# Minibinder replacements against an Acidithiobacillus transglycosylase SLT domain-containing protein

A helix-borne tyrosine, offering both a ring for packing and a hydroxyl for hydrogen bonding, is the landmark of this site on a transglycosylase SLT domain-containing protein from Acidithiobacillus.

Target sequence: MHYQTEPPSAYIKCAPKANRKTLYGIAETETGGIGDPLQLVDTSTLRVYRPANPGKALAIIHRLEKRGHNVAIGAFGLKSSNFPGWHIRSINALNTCFAANFAAGLLKKNEGWAWGQGYRGAQARNLALAAYTTGQLSLSNGGGAYVSTVDYFSQRYIGSKS

Starting minibinder, 87 residues: MIEDELDELERSPGVDRALVREARAIYREERRRGRPPDRTALVIMFIANLAAIRRSGGSDEDKETAVRGAKEFYRRQLAILAARAEA

The two are predicted to dock like this:
């Protein structure tokens, strides 16, 4: 269940209700819409891996981290740089419910960071989302493109299931 | 829907209309092959992002940095979609 390909709408039900629209947009953005929880993107080379099981996924992550590459892991694209130490924390990024809740927490942490810098409202939210992928409270390093893409998919989220 | 988004995009200030024509060609190909218009959607967002950068009040240097970041991001997104198509 947690390591099988499912639509992103299935994964976000594990996350806090307030974040589901944005998390849906993140998952669509990070996986190209297929929701593969074992997807790995080597952001250094742009190579994409779709290993058959979690063990193979962890082996690839370990190998790439030893080379100093930053890897976007799983359905929510959690960066290996957010997980010092490669094994225990990387396995959690492959679990869709864990990853959804971790992503929600990261957005909240980034929003607090933006507030601490004096940003408010939509600007703070957008900077928090940009920092999710770039590690920086800035729209200039591809962060703005990420925000626009996430928003495009978020606005297509039909989240209410009765 | 994608057609409406392309029409709206083409009328937007700062849009590179040659890129819109390329997006329409991509859309026709995705539609002809019965594929969801995912690559077209990415190109639409890229065109819109470039136009927004052009309209911004930043220096030419700031705009060049933003353009490089947008290109790098969309190159990554295209790689993700290409890997999806190989499956």
């Amino acid at each position: 269940m947690h390591y099988q390909t499912e639509p992103p709408s299935a994964y976000i039900k594990c996350a806090p209700k307030a974040n589901r629209k944005t998390l849906y947009g993140i998952a669509e953005t990070e996986t190209g819409g297929i929701g593969d929880p074992l997807q790995l993107v080597d952001t250094s080379t742009l190579r994409v891996y779709r290993p058959a099981n979690p063990g193979k996924a962890l082996a690839i992550i370990h190998r790439l981290e030893k080379r100093g590459h930053n890897v976007a892991i799983g359905a929510f694209g959690l960066k290996s740089s957010n997980f010092p130490g490669w094994h225990i924390r990387s396995i959690n990024a492959l679990n869709t419910c864990f990853a959804a809740n971790f992503a929600a927490g990261l957005l909240k942490k980034n929003e607090g960071w933006a507030w601490g810098q004096g940003y408010r409202g939509a600007q703070a939210r957008n900077l928090a989302l940009a920092a999710y992928t770039t590690g920086q409270l800035s729209l200039s390093n591809g962060g703005g493109a990420y925000v626009s893409t996430v928003d495009y998919f978020s606005q297509r989220y039909i989240g209410s299931k009765s | 829907m994608i057609e409406d988004e392309l029409d709206e995009l083409e009328r937007s200030p700062g849009v590179d209309r040659a890129l819109v024509r390329e997006a329409r060609a991509i859309y026709r190909e995705e539609r002809r092959r019965g594929r969801p218009p995912d690559r077209t959607a990415l190109v639409i967002m890229f065109i819109a992002n470039l136009a927004a950068i052009r309209r911004s009040g930043g220096s030419d240097e700031d705009k060049e940095t933003a353009v490089r970041g947008a290109k790098e991001f969309y190159r990554r997104q295209l790689a993700i979609l290409a890997a999806r198509a190989e499956a």

That tyrosine is target Y152. At the start, binder helices 1 and 3 meet it, while binder helix 4 runs from target A145 and T149 toward target T31, V41 and V48. All structures and outcomes here are computed, and none is confirmed by experiment.

## Round 1: A83V

Binding-wise, the A83V variant is predicted to be impaired. Binder A83, late in helix 4, rests against target V48. Valine keeps that contact and reaches target R50, while binder R84 gains packing against target G32. These added contacts do not explain the decline, and alanine stays.

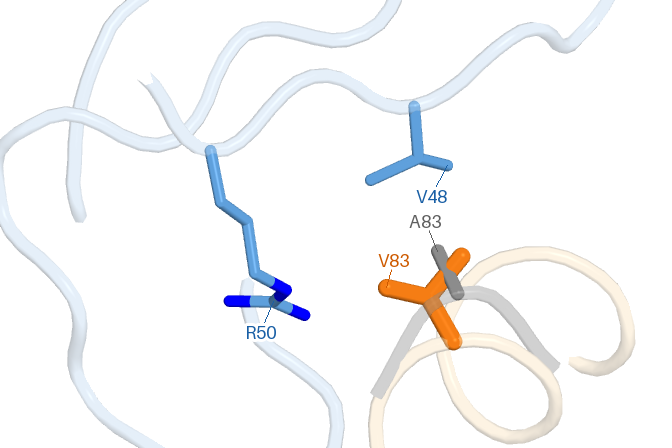
A83V beside target V48 and R50, with the old side chain gray, the new one orange and target residues blue. These views use one predicted model apiece and draw its polar contacts as dashes; a bond that most other predictions lack is treated as absent in the text.

## Round 2: M45Y

Once M45Y is introduced, the design becomes a much weaker binder in the prediction. Binder M45 on helix 3 lies against target T149 and Y152, whereas the tyrosine variant cannot be placed reliably. A rigid ring may not fit where flexible methionine does, so the parent sequence keeps M45.

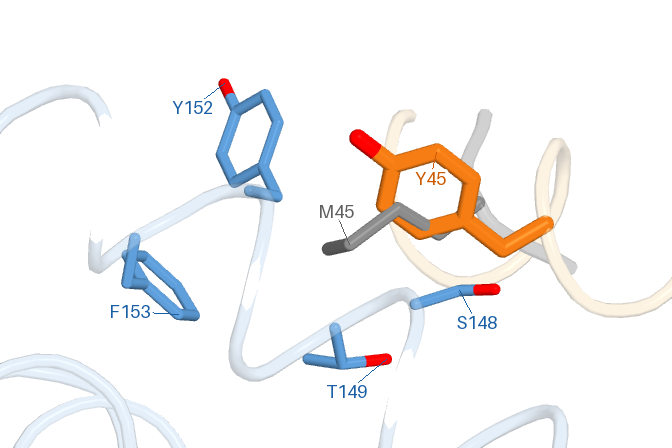
M45Y with target S148, T149, Y152 and F153.

## Round 3: A41G

The A41G variant's predicted affinity sinks below that of the parent sequence. The methyl group of binder A41, on helix 3, sits against target Y152, and with glycine the binding geometry is uncertain. Losing that methyl and loosening the helix could both contribute. Alanine is retained.

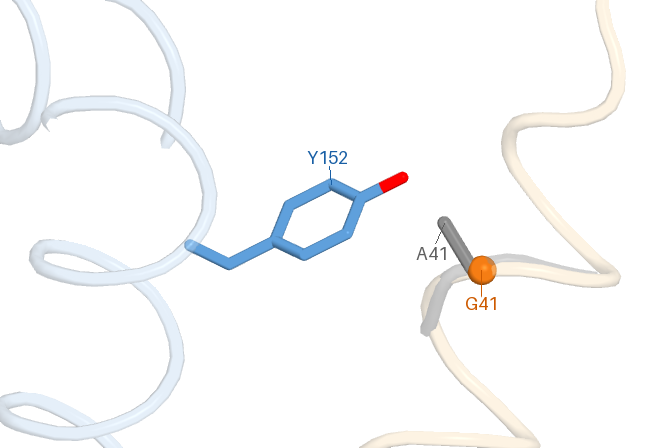
A41G next to target Y152.

## Round 4: I80M

In modelled binding, the I80M variant is severely impaired. Binder I80 on helix 4 nestles against target T31 and V41, but methionine yields no dependable arrangement. The patch may prefer a compact, branched hydrophobic side chain, and the replacement is dropped.

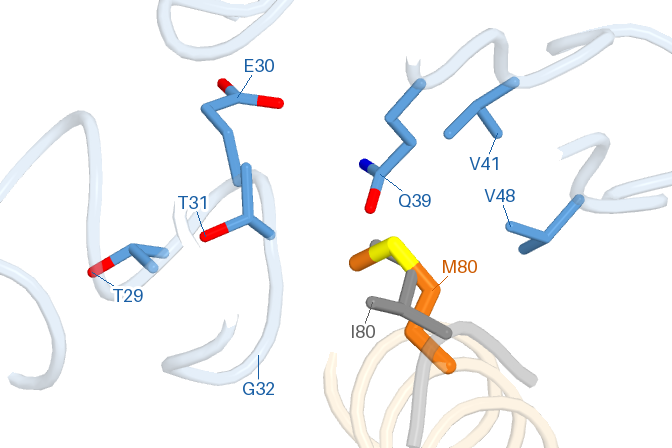
I80M among target residues including T31, V41 and V48.

## Round 5: Q77R

With Q77R in place, the design is expected to bind far more weakly. Binder Q77 on helix 4 hydrogen-bonds to the backbone of target T29, while the arginine variant has no trustworthy placement. Arginine also donates hydrogen bonds, but its length or charge may be unsuitable here. Glutamine stays.

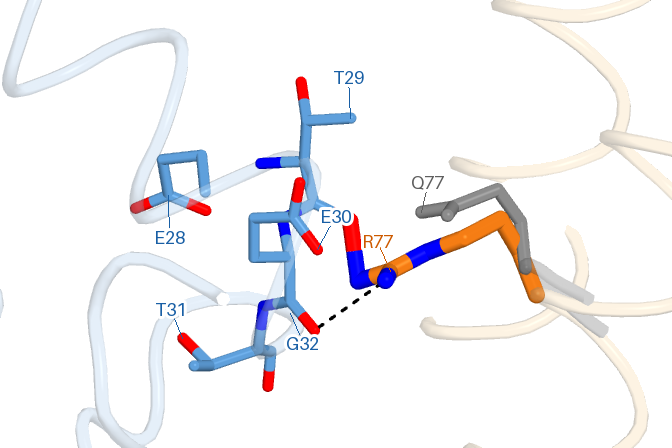
Q77R beside the target stretch from E28 to G32.

## Round 6: N49H

The N49H variant's computed affinity rises above that of the parent sequence. Binder N49 on helix 3 touches target A145. Histidine keeps this contact, extends it to target G144 and hydrogen-bonds to the backbone of target A145. Such small residues leave the main chain accessible, which plausibly suits a flat, polar ring. N49H joins the parent sequence.

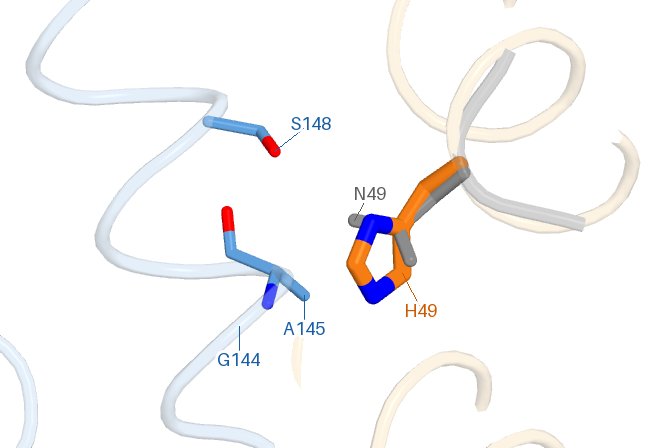
N49H with target G144, A145 and S148.

## Round 7: I80N

Binding-wise, the I80N variant is predicted to be heavily impaired. Binder I80's packing against target T31 and V41 gives way to an uncertain complex. Asparagine is similar in size but polar, so together with I80M this suggests that both shape and hydrophobicity matter. Isoleucine remains.

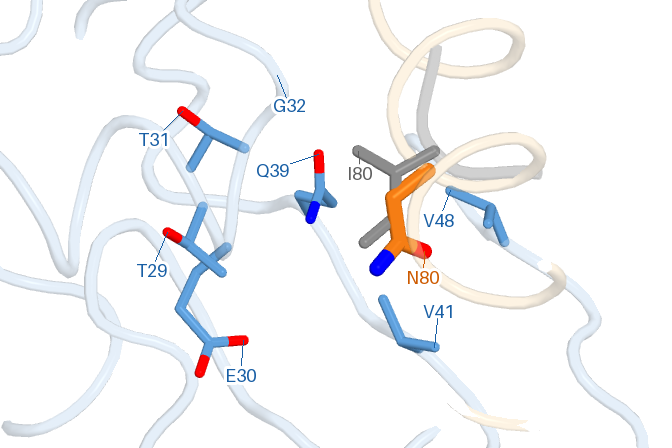
I80N laid onto the earlier design's pose, near target T31, V41 and V48.

## Round 8: A41W

Once A41W is introduced, modelled binding weakens. Binder A41 sits against target Y152, but tryptophan only grazes it. Binder E5 also loses its hydrogen bond and packing with target Y152 and its salt bridge to target R156. The bulky ring may push this edge of the interface apart, and it is not kept.

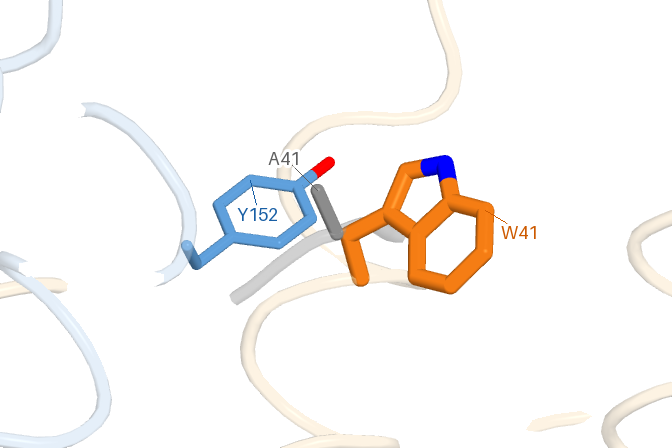
A41W next to target Y152.

## Round 9: G69E

The G69E variant's predicted affinity falls far below that of the parent sequence. Binder G69 on helix 4 just brushes target loop residues N141 and G142. Glutamate packs against target N141 and hydrogen-bonds to its backbone, but binder H49 loses its contact with target G144 and its hydrogen bond to target A145. The new contacts seem to displace more useful ones, so glycine stays.

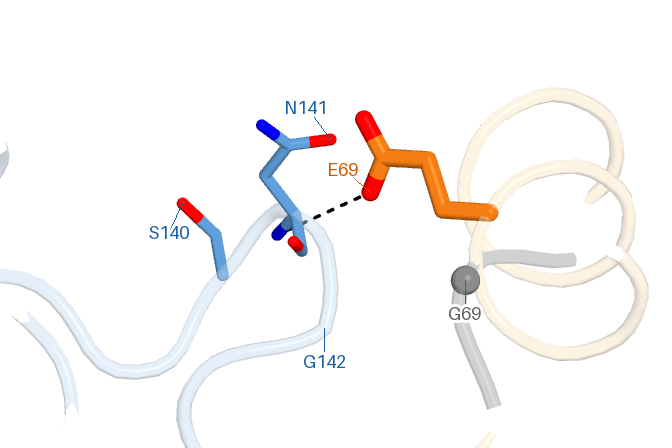
G69E beside target S140, N141 and G142.

## Round 10: F73L

For the F73L variant, computed binding is greatly impaired. Binder F73 on helix 4 lies against target T29, A145, Y146 and T149, and leucine leaves the binder without a reliable position. Hydrophobicity alone appears insufficient, perhaps because the spot needs a flat ring. The replacement is discarded.

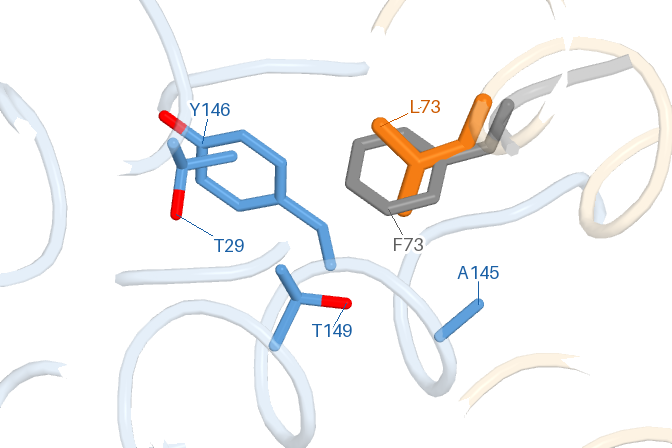
F73L with target T29, A145, Y146 and T149.

## Round 11: R76E

With R76E introduced, the design becomes a much weaker binder in the prediction. In the parent sequence, binder R76 on helix 4 forms a salt bridge with target E30 and leans on target L46, though it lies near the positive target K79. The glutamate variant has no clear binding mode. Repulsion from target E30 may outweigh any attraction to the lysine, and arginine is kept.

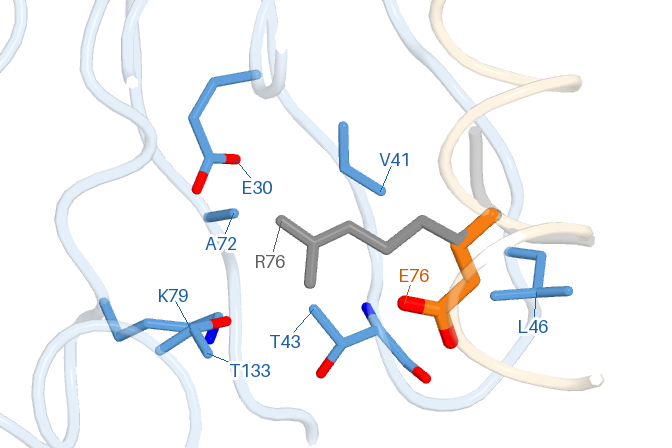
R76E laid onto the earlier design's pose, near target E30, L46 and K79.

## Round 12: Q77F

The Q77F variant's expected affinity sinks far below that of the parent sequence. Phenylalanine cannot make binder Q77's hydrogen bond to the backbone of target T29 and hardly meets that residue. Binder L42 gains packing with target F153, and the backbone of binder A83 hydrogen-bonds to target R50, but binder E5 lets go of target Y152 and R156. As with arginine, a larger side chain may be hard to accommodate. Glutamine stays.

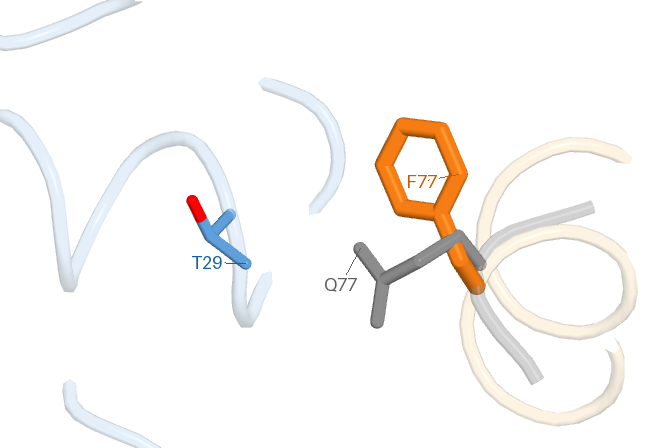
Q77F next to target T29.

## Round 13: A70I

Binding-wise, the A70I variant is predicted to be greatly improved. At this helix 4 position, alanine and isoleucine both merely skim target G142 and A145, so local contacts do not explain the gain.

Elsewhere, binder D38 on helix 3 takes over from binder E5, hydrogen-bonding to target Y152 and forming the salt bridge with target R156, and it also packs against target F153. Isoleucine may shift how the helices sit on the target. A70I joins N49H in the parent sequence.

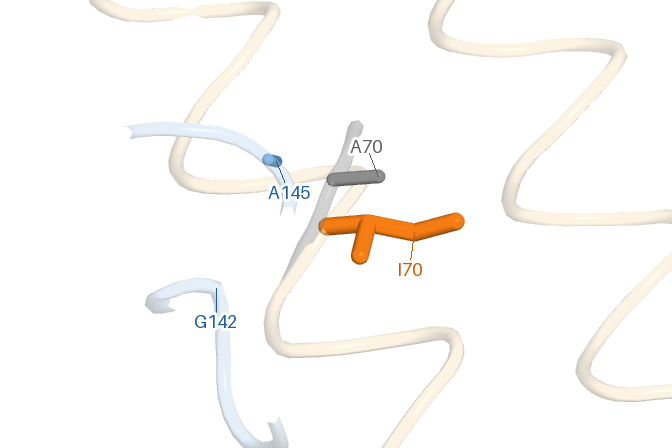
A70I with target G142 and A145.

## Round 14: A41Q

Once A41Q is introduced, the design is modelled as neither a tighter nor a weaker binder. Glutamine rests on target Y152 just as binder A41 does. Given the glycine and tryptophan results, the position seems to need a side chain that reaches the tyrosine without rigid bulk. The parent sequence keeps alanine.

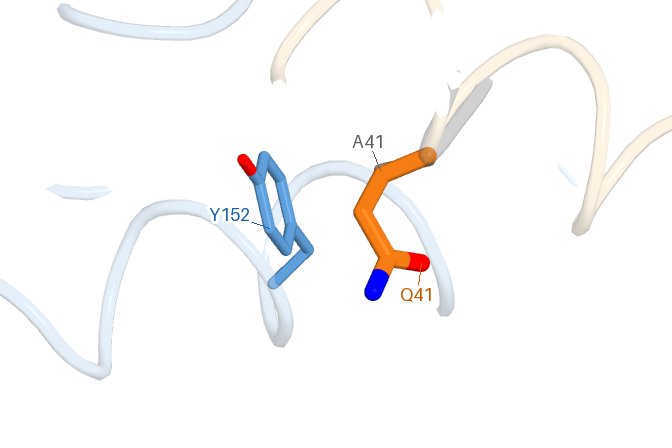
A41Q next to target Y152.

## Round 15: A87G

The A87G variant's predicted affinity stays about level with that of the parent sequence. Binder A87, at the C-terminus, only brushes target R50, and glycine makes no lasting contact. There is probably little to lose here, and the replacement is not carried forward.

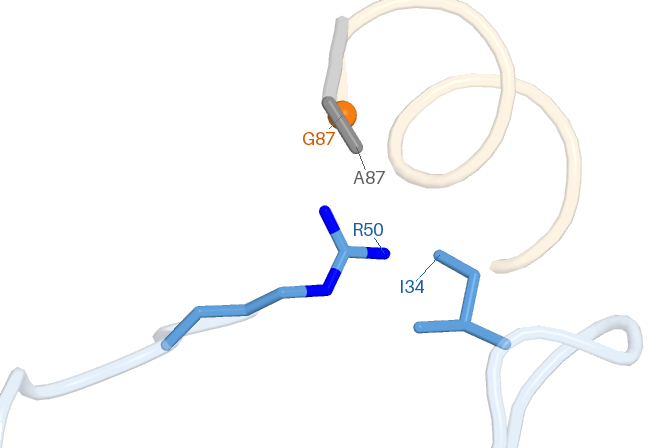
A87G with target I34 and R50.

## Round 16: F73H

In computed binding, the F73H variant is improved. Binder F73 now sits against target A145, Y146 and T149. Histidine keeps the packing with target A145 and Y146 and hydrogen-bonds to target T149 and the backbone of target A145. Binder I70 settles onto target A145, while binder Q77 trades its hydrogen bond to target T29 for packing against target T149. Unlike leucine, histidine preserves a flat ring and adds polar atoms, which may explain the gain. F73H is kept.

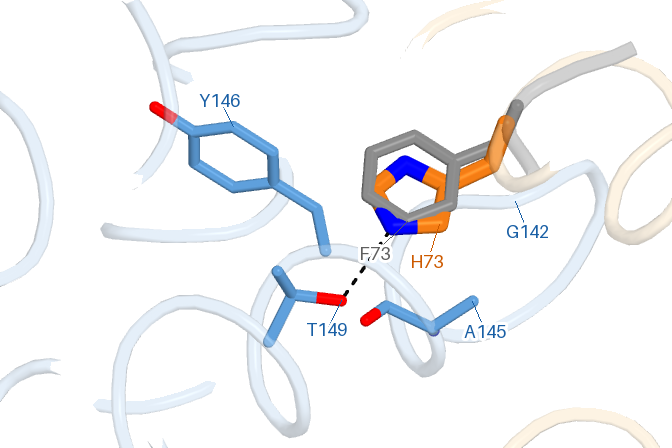
F73H with target G142, A145, Y146 and T149.

## N49H+A70I+F73H

The best design overall is N49H+A70I+F73H. It is predicted to bind far better than the starting design, and its interface is modelled with confidence.

Final sequence: MIEDELDELERSPGVDRALVREARAIYREERRRGRPPDRTALVIMFIAHLAAIRRSGGSDEDKETAVRGIKEHYRRQLAILAARAEA

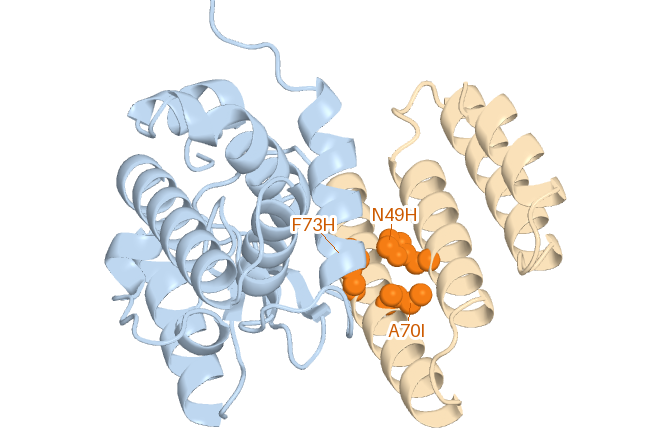
The whole final complex, with the target pale blue, the binder pale orange and the N49H+A70I+F73H side chains as orange spheres.

The predictions favor small polar rings against the target helix that carries G144 to T149. Binder H49 and H73 both pack and hydrogen-bond there, with H49 bonding to target S148 in the final complex. Isoleucine is favored over alanine at binder position 70, possibly through an indirect effect. Around target Y152, the favored design uses flexible M45, alanine or glutamine at position 41, and acidic D38 paired with target R156, although D38 itself is untested. Along binder helix 4, the predictions favor positive R76 near target E30, glutamine at 77 and branched, hydrophobic I80 against target T31 and V41.

On the binder, they disfavor large aromatic rings at 41, 45 and 77, glycine at 41, glutamate at 69 or 76, leucine at 73, arginine at 77, methionine or asparagine at 80, and valine at 83. An extra local contact does not ensure better predicted binding, so each replacement is best judged across the whole interface.